Side-chain changes in a nanobody designed against a biotin attachment protein

The target, a biotin attachment protein sequence from Alphaproteobacteria: MADSVPLVVPDGLWEEDDAEAVVSAWLYEEGDCVTEGRVICELMVEKVSFDIEAPASGILKIVAKKEVSVSRGDLLAQIEA

The starting binder, a nanobody (VHH): EVQLVESGGGLVQPGGSLRLSCAASGFTFSSYGMSWVRQAPGKGLEWVSYISSKGNRTNYADSVKGRFTISRDNSKNTLYLQMNSLRAEDTASYYCARLGSRFPESGVWGQGTLVTVSS

Structure prediction before any mutation:
């Protein structure tokens, strides 16, 4: 079976239950090899930007495309090892 | 306190179906995306499926696509996994999870419910 590491919108970036972020940028493209700890995605909540780091090294599979609204715990991408 | 409690596991024959439920409490369920994660005997954790906080976006591991359906009822604080066309390799403990930033170390996890697919 292929091992896939999910990247989700982190808990703790904001506290308001009804707030959502927008995916403002992907710094890598679908299929790119990314390295654990590198910033690969930016989220924006109310004009505040948050950098999101790769949770593992591997092949990036984007799930939430640029401009999609997301909540905490929502899947942003999968990293295929 | 934040709790996730799974139910619905059991013994089923190959080709059969089961529906798992996960009752959530202690947090605003409708504000979080949720996942199912499984662990086969002697193996590591495998992410299975995801559903967005509103229920309008889903994603599945390739190994279960077309056979499993994730859903949620935010009015009942409940997450579901409908598992159809079960195979022996689906045998695992299934966990409801509110994933954190580091899989599998972070997040909120239930106790798991065992699914055994055997003749």
């Amino acid at each position: 079976m292929a091992d896939s590491v999910p990247l989700v919108v982190p808990d703790g970036l904001w506290e308001e239950d009804d707030a959502e972020a927008v995916v403002s940028a992907w710094l890598y493209e679908e299929g790119d090899c990314v390295t654990e700890g590198r910033v690969i995605c930016e989220l924006m909540v109310e004009k505040v930007s948050f950098d999101i780091e790769a949770p593992a090294s591997g092949i990036l599979k984007i799930v939430a495309k640029k401009e999609v609204s997301v909540s905490r715990g929502d899947l942003l991408a999968q990293i295929e090892a | 306190e934040v709790q996730l409690v799974e139910s619905g596991g059991g013994l089923v024959q190959p080709g059969g179906s089961l529906r798992l439920s996960c009752a959530a409490s202690g947090f605003t369920f409708s504000s979080y995306g949720m996942s199912w994660v499984r662990q086969a005997p002697g193996k590591g954790l495998e992410w299975v499926s995801y559903i967005s906080s509103k229920g309008n976006r889903t994603n599945y591991a390739d190994s279960v696509k077309g056979r499993f359906t994730i859903s949620r009822d935010n009015s009942k604080n409940t997450l579901y996994l409908q598992m159809n066309s079960l195979r022996a390799e689906d045998t695992a403990s299934y966990y409801c999870a509110r994933l954190g930033s580091r899989f599998p170390e972070s997040g909120v996890w239930g106790q798991g419910t065992l699914v055994t697919v055997s003749s």

The site combined nonpolar strand residues with charged loops. The binder's CDR1 met target Asp11, Asp17 and Arg72, while CDR2 lay against target Glu20, Ser71, Asp74 and Leu75. CDR3 covered the target's stretch from Val5 to Asp11, and framework Trp47 rested on target Pro6, Leu75 and Gln78. Numbering ran sequentially along each chain, not by an antibody scheme.

All structures and binding outcomes were computer predictions, not measurements. Each step changed the best design so far, called the reference.

1. The change p.Leu99Tyr replaced a CDR3 leucine that lay against target Pro6 and Val8. Predicted binding dropped sharply, and leucine stayed. The variant could not be placed on the target with confidence. A long, hydroxyl-tipped ring was probably a poor fit for the nonpolar space that leucine had filled.

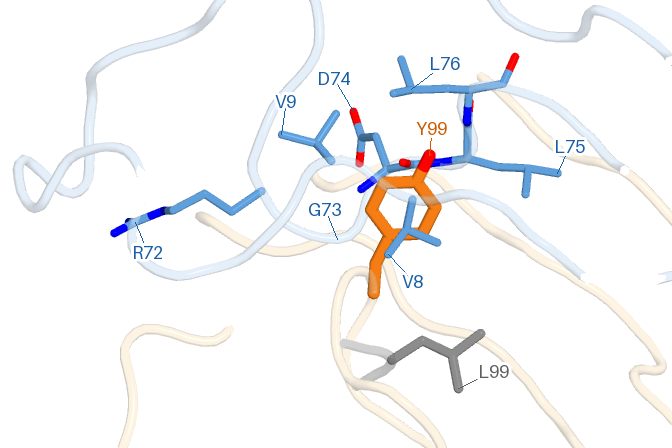
The change p.Leu99Tyr laid onto the earlier pose, with the old side chain gray, the new one orange, and target residues, including Val8, Gly73 and Leu75, blue. The close-ups each come from a single predicted structure, whose polar contacts are dashed; the text counts only contacts that most of the models share.

2. In CDR3, p.Phe103Leu exchanged a ring touching target Val5 and Pro6 for a smaller aliphatic group. According to the model, this probably lowered affinity greatly, and the change was discarded. No reliable bound arrangement emerged, so contacts could not explain the loss. Keeping the position nonpolar was evidently not enough.

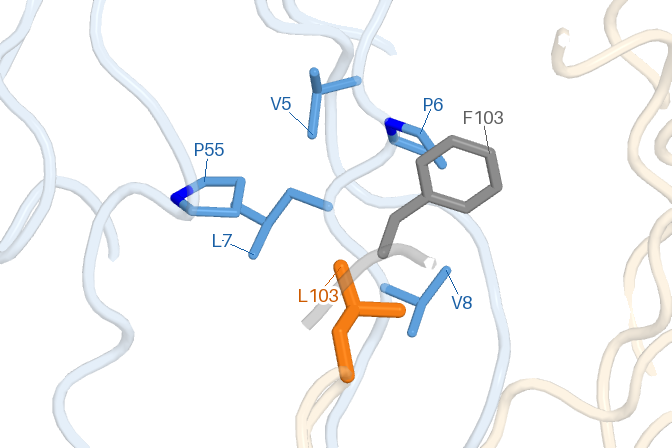
The change p.Phe103Leu laid onto the earlier pose, near target Val5, Pro6 and Pro55.

3. The change p.Ser53Ala removed a CDR2 hydroxyl that hydrogen-bonded to target Ser71. With it, the binder likely ranked above the reference in predicted binding, and Ala53 was carried forward. The bond to Ser71 disappeared, while a backbone bond to target Asp74 remained. The hydroxyl's bond may not have repaid the cost of stripping water from it.

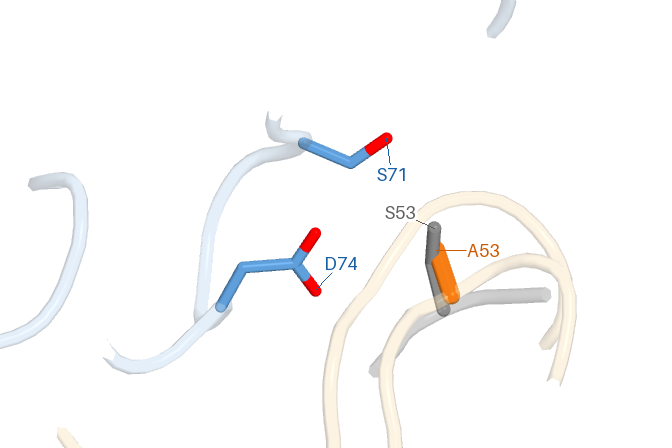
The change p.Ser53Ala beside target Ser71 and Asp74.

4. The change p.Leu99Ile put an isomer in place of the binder leucine covering target Pro6 and Val8. Modelled binding fell steeply, and the reference stood. The model found no dependable placement for the variant. Isoleucine branches closer to the backbone, which suggested that shape mattered here even when size and nonpolar character were conserved.

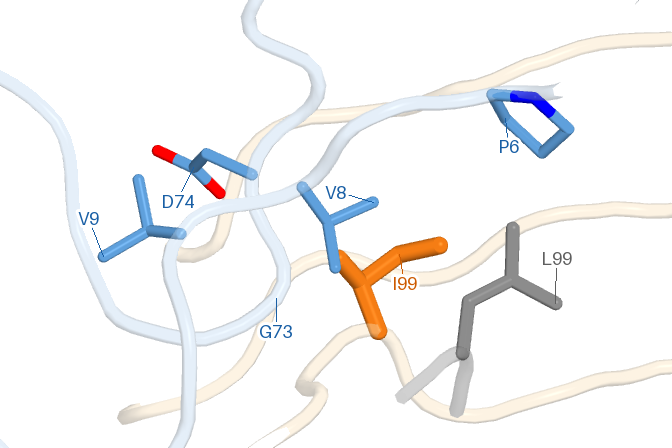
The change p.Leu99Ile laid onto the earlier pose, near target Pro6, Val8 and Gly73.

5. In CDR2, p.Tyr50His replaced a tyrosine resting on target Asp74 and Leu75. The model indicated a probable gain in affinity, and His50 joined the reference. Histidine kept both contacts and added hydrogen bonds to the backbone of target Gly73 and Leu75. Elsewhere, binder Gly33 lost its bond to target Asp74, and binder Trp47 its contact with Leu75. The smaller ring's nitrogens apparently suited the exposed backbone well enough to outweigh those losses.

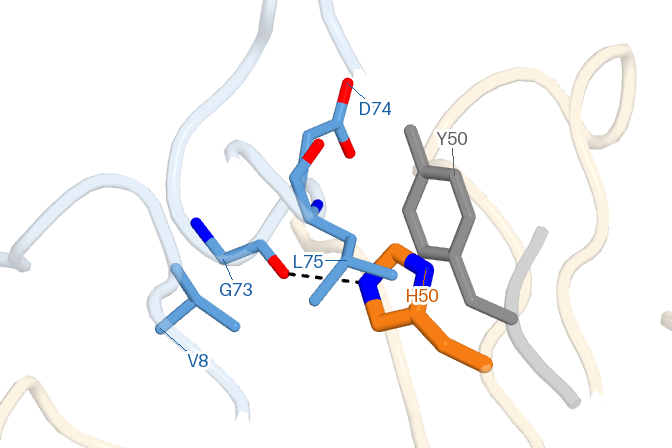
The change p.Tyr50His with target Val8, Gly73, Asp74 and Leu75.

6. The change p.Tyr32Lys replaced a CDR1 tyrosine that hydrogen-bonded to target Asp11 and lay against both Asp11 and Arg72. The variant was predicted to rank below the reference as a binder and was set aside. Lysine still touched Arg72 and formed a salt bridge with target Asp17, but binder Thr28 and Ser31 lost their packing against that aspartate. The new charge pair probably failed to compensate for the missing ring and the disturbed neighbors.

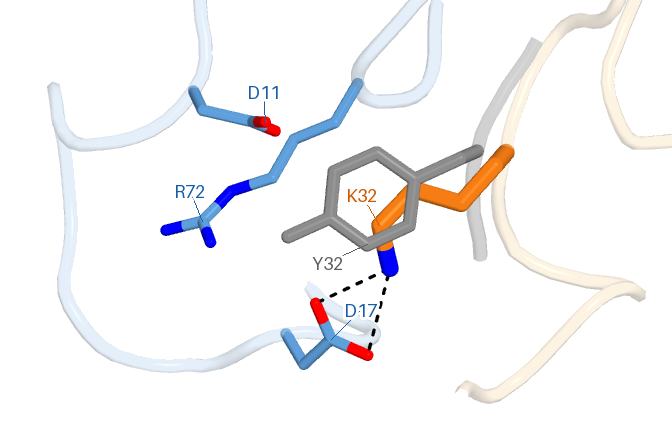
The change p.Tyr32Lys among target Asp11, Asp17 and Arg72.

7. In CDR3, p.Ser101Gly removed a side chain that touched target Pro10. Computed binding rose, and Gly101 was kept. Glycine only grazed target Val8, and binder Tyr32 stopped packing against target Asp11, so the contacts did not explain the gain. Glycine's wider range of backbone angles may have eased strain in the loop.

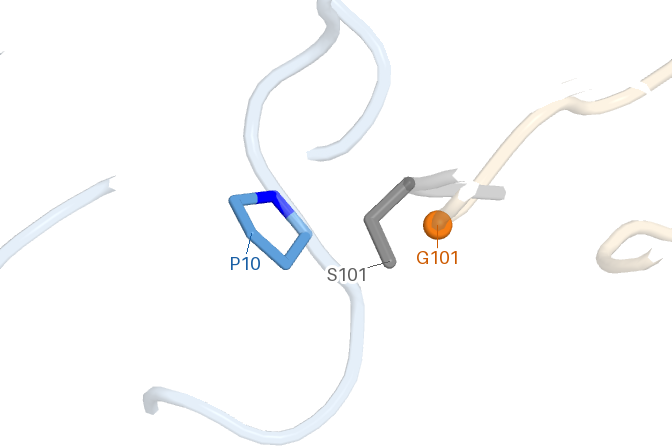
The change p.Ser101Gly beside target Pro10.

8. The change p.Gly33Arg added a long, charged side chain to a CDR1 residue whose backbone, in this reference, hydrogen-bonded to target Asp74 and the backbone of target Arg72. By the model's estimate, affinity probably fell a long way, and glycine was retained. No trustworthy complex was obtained. Such a close approach between backbones likely left no room for arginine.

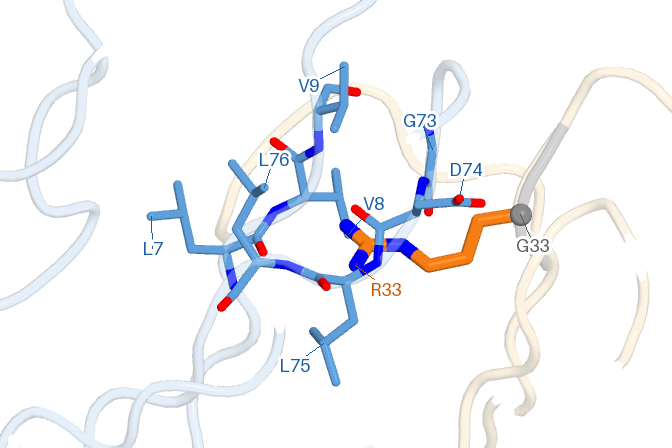
The change p.Gly33Arg laid onto the earlier pose, near target Val8, Gly73 and Asp74.

9. The change p.Arg98Lys conserved the charge of a CDR3 residue that formed a salt bridge with target Asp11. With lysine, the binder likely ranked below the reference in predicted affinity, so Arg98 remained. The bridge survived, but binder Leu99 lost contact with target Pro6, while binder Arg102 settled against target Glu36. Arginine's broad, flat tip may have held the loop in a better position.

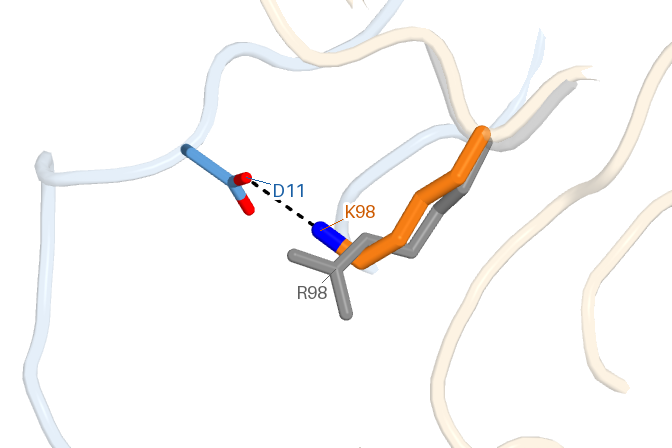
The change p.Arg98Lys beside target Asp11.

10. The change p.Leu99Pro put a cyclic residue where the binder's leucine met target Pro6 and Val8. Binding dropped heavily in the model, and the change was rejected. The variant's position on the target was uncertain. Proline has less reach, lacks an amide hydrogen and restricts the backbone, so it may have both uncovered the patch and distorted CDR3.

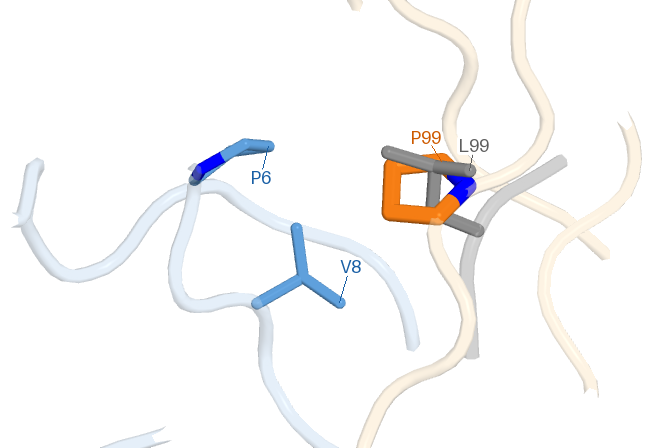
The change p.Leu99Pro with target Pro6 and Val8.

11. The change p.Phe103Val shortened a binder side chain that by then touched only target Pro6. The model pointed to a large loss of affinity, and the reference was unchanged. Valine made no lasting target contact. Binder Leu99 also came away from Pro6, while binder Arg102 gained packing against target Glu36. The penalty may have come from a shift in the loop more than from the missing ring contact.

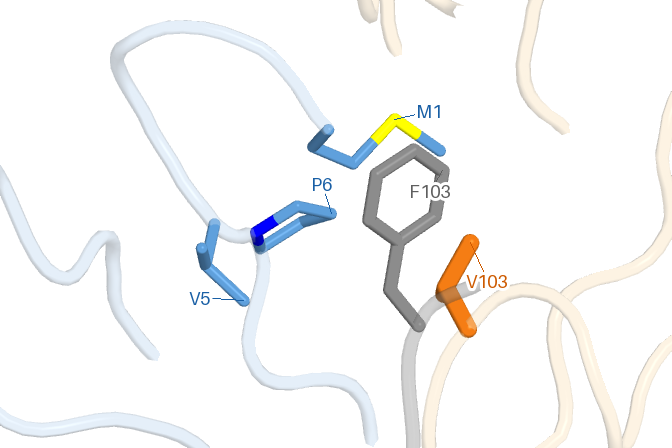
The change p.Phe103Val with target Met1, Val5 and Pro6.

12. In CDR1, p.Tyr32Asn substituted a small amide for the ring lying against target Arg72. The variant ranked far below the reference in predicted binding and was dropped. Asparagine scarcely reached Arg72, and binder Ser31 lost its bond to the backbone of target Asp17, although binder Arg102 again gained packing against target Glu36. A short side chain probably could not replace the broad surface that tyrosine offered Arg72.

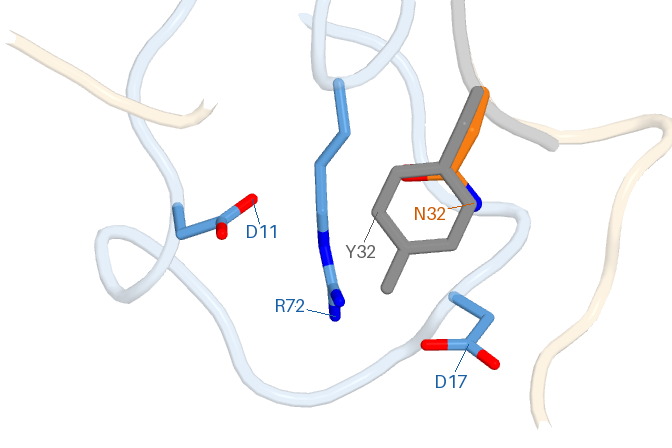
The change p.Tyr32Asn among target Asp11, Asp17 and Arg72.

13. The change p.Tyr32Glu placed a negative charge where the same binder ring met target Arg72. Predicted binding fell sharply, and Tyr32 stayed. Glutamate lay against Arg72 and formed a salt bridge with it, but also sat near target Asp11, which lost its bridge to binder Arg98. Repulsion between the acids and the broken pair likely cost more than the new pair supplied.

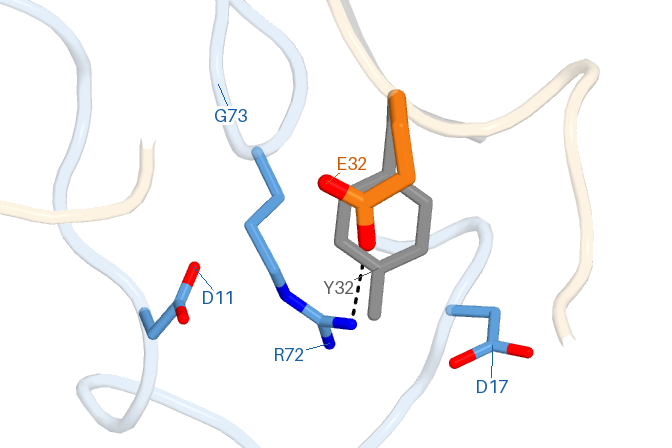
The change p.Tyr32Glu among target Asp11, Asp17, Arg72 and Gly73.

14. The change p.Ala53Ser returned a hydroxyl to the CDR2 residue whose backbone bonded to target Asp74. According to the model, this probably lowered affinity, and alanine was retained. Serine kept the backbone bond and regained its hydrogen bond to target Ser71. As in step 3, that extra bond seemed not to repay the burial of a polar group.

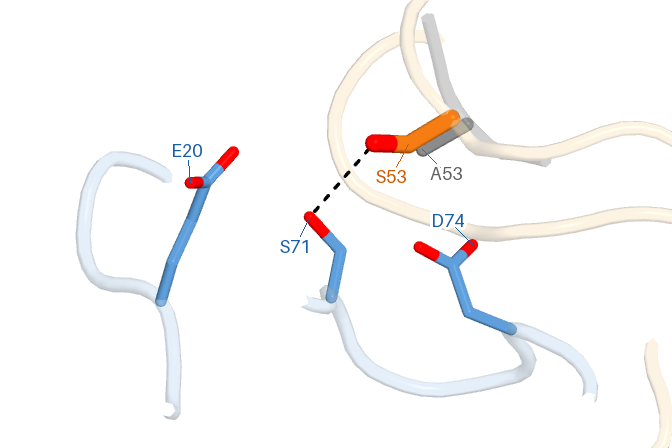
The change p.Ala53Ser with target Glu20, Ser71 and Asp74.

15. In CDR2, p.Ser52Gly removed a side chain from a residue that only brushed target Asp74. With glycine, the binder was expected to rank below the reference, so Ser52 stayed. The contact remained marginal and offered no explanation. Serine may have helped to hold the loop in shape.

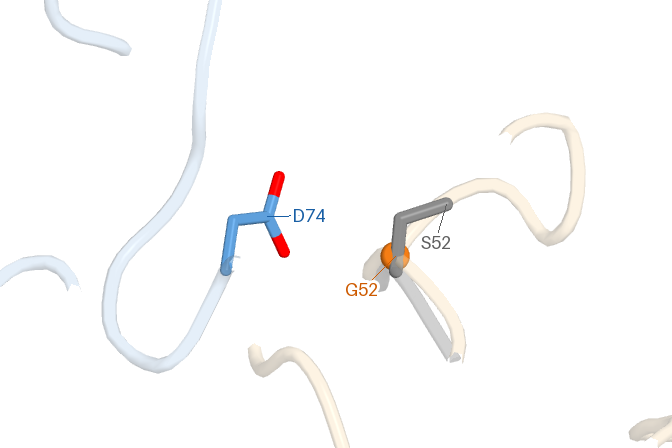
The change p.Ser52Gly beside target Asp74.

16. The change p.Arg102Tyr replaced a CDR3 arginine that formed a salt bridge with target Glu36. Modelled binding declined, and arginine was kept. Tyrosine instead hydrogen-bonded to target Glu53 and leaned on target Pro55. With two glutamates nearby, a positive charge probably suited this surface better than a neutral ring did.

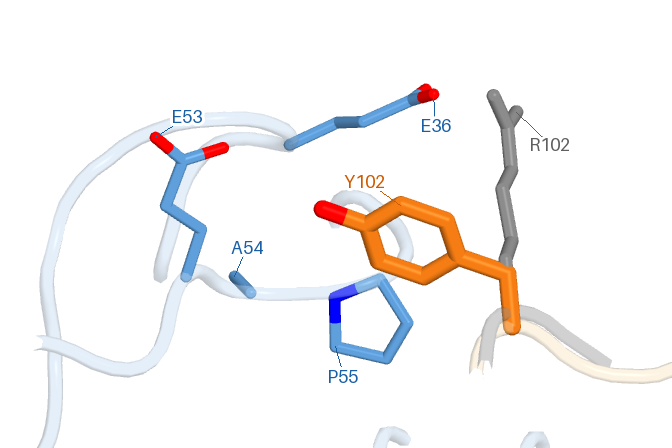
The change p.Arg102Tyr with target Glu36, Glu53, Ala54 and Pro55.

17. The change p.Leu99Phe brought a nonpolar ring to the binder position over target Pro6 and Val8. The model indicated a probable loss of affinity, and leucine remained. Phenylalanine only skimmed target Val8 and Gly73, while binder Arg102 gained a bond to the backbone of target Pro55. The penalty was milder than with tyrosine, isoleucine or proline, but the ring apparently could not reproduce leucine's fit.

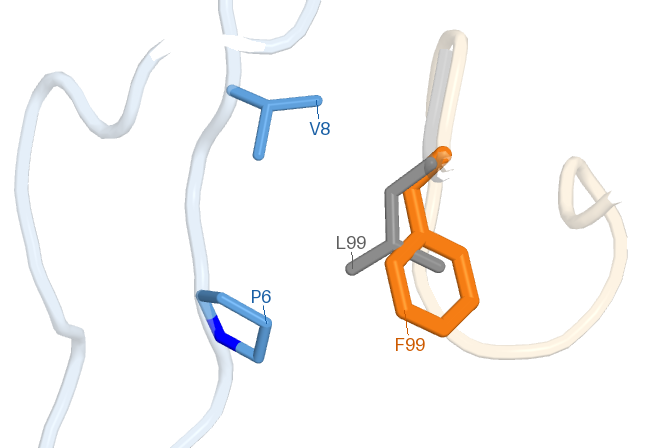
The change p.Leu99Phe with target Pro6 and Val8.

18. The change p.Phe103Asp exchanged the CDR3 ring touching target Pro6 for a short acid. With it, the binder likely ranked above the reference in predicted affinity, and Asp103 was adopted. Aspartate had no persistent target contact, while binder Tyr32 regained its packing against target Asp11. The contacts did not explain why aspartate helped when leucine and valine had hurt. It may have faced solvent comfortably and favored a different loop shape.

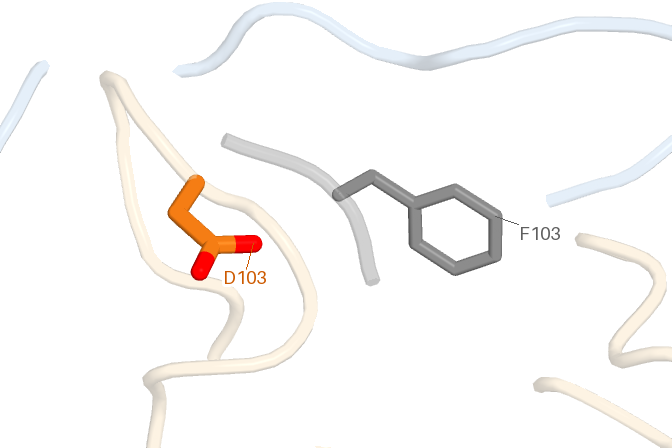
The change p.Phe103Asp, with the old binder laid onto the new pose and no target residue close enough to be drawn.

The best design combined p.Tyr50His/p.Ser53Ala/p.Ser101Gly/p.Phe103Asp. It ranked far above the starting nanobody in predicted binding, and its interface was modelled with confidence.

The final sequence: EVQLVESGGGLVQPGGSLRLSCAASGFTFSSYGMSWVRQAPGKGLEWVSHISAKGNRTNYADSVKGRFTISRDNSKNTLYLQMNSLRAEDTASYYCARLGGRDPESGVWGQGTLVTVSS

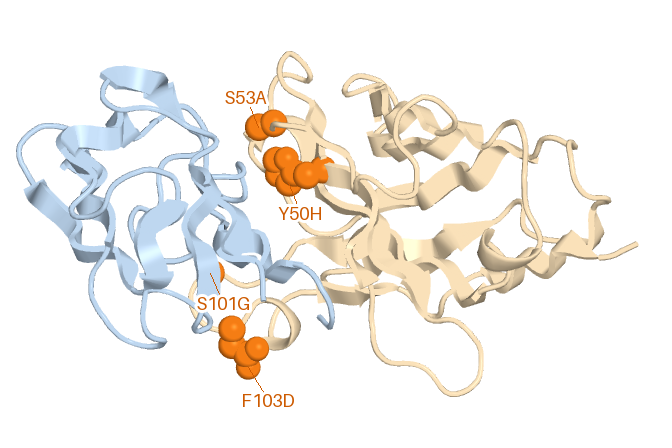
The whole final complex, with the target pale blue, the binder pale orange, and side chains that differed from the start as orange spheres.

The predictions favored a binder that fitted the target's nonpolar strand and exposed backbone closely. Binder position 99 called for leucine over target Pro6 and Val8, and position 33 for glycine against the backbone of target Arg72. Histidine at binder position 50 bonded to the backbone of target Gly73 and Leu75, and tyrosine at 32 spanned target Asp11 and Arg72. In the final model, binder Pro104 also covered target Val5 and Pro55, and framework Val37, Leu45 and Trp47 met the target's N-terminal segment, though none of these positions was varied.

Around that core, the predictions favored positive charges facing the target's acids: binder Arg98 with target Asp11, and binder Arg102 with target Glu36 and Glu53. The untested binder residues Lys54 and Arg57 paired with target Glu20 and Asp74, respectively. Positions with little side-chain contact mattered too, with binder Ser52, Ala53, Gly101 and Asp103 preferred over the alternatives tried. The changes to avoid in the binder were a different shape at 99, bulk at 33, loss of the ring at 32, loss of arginine at 98 or 102, and leucine or valine at 103.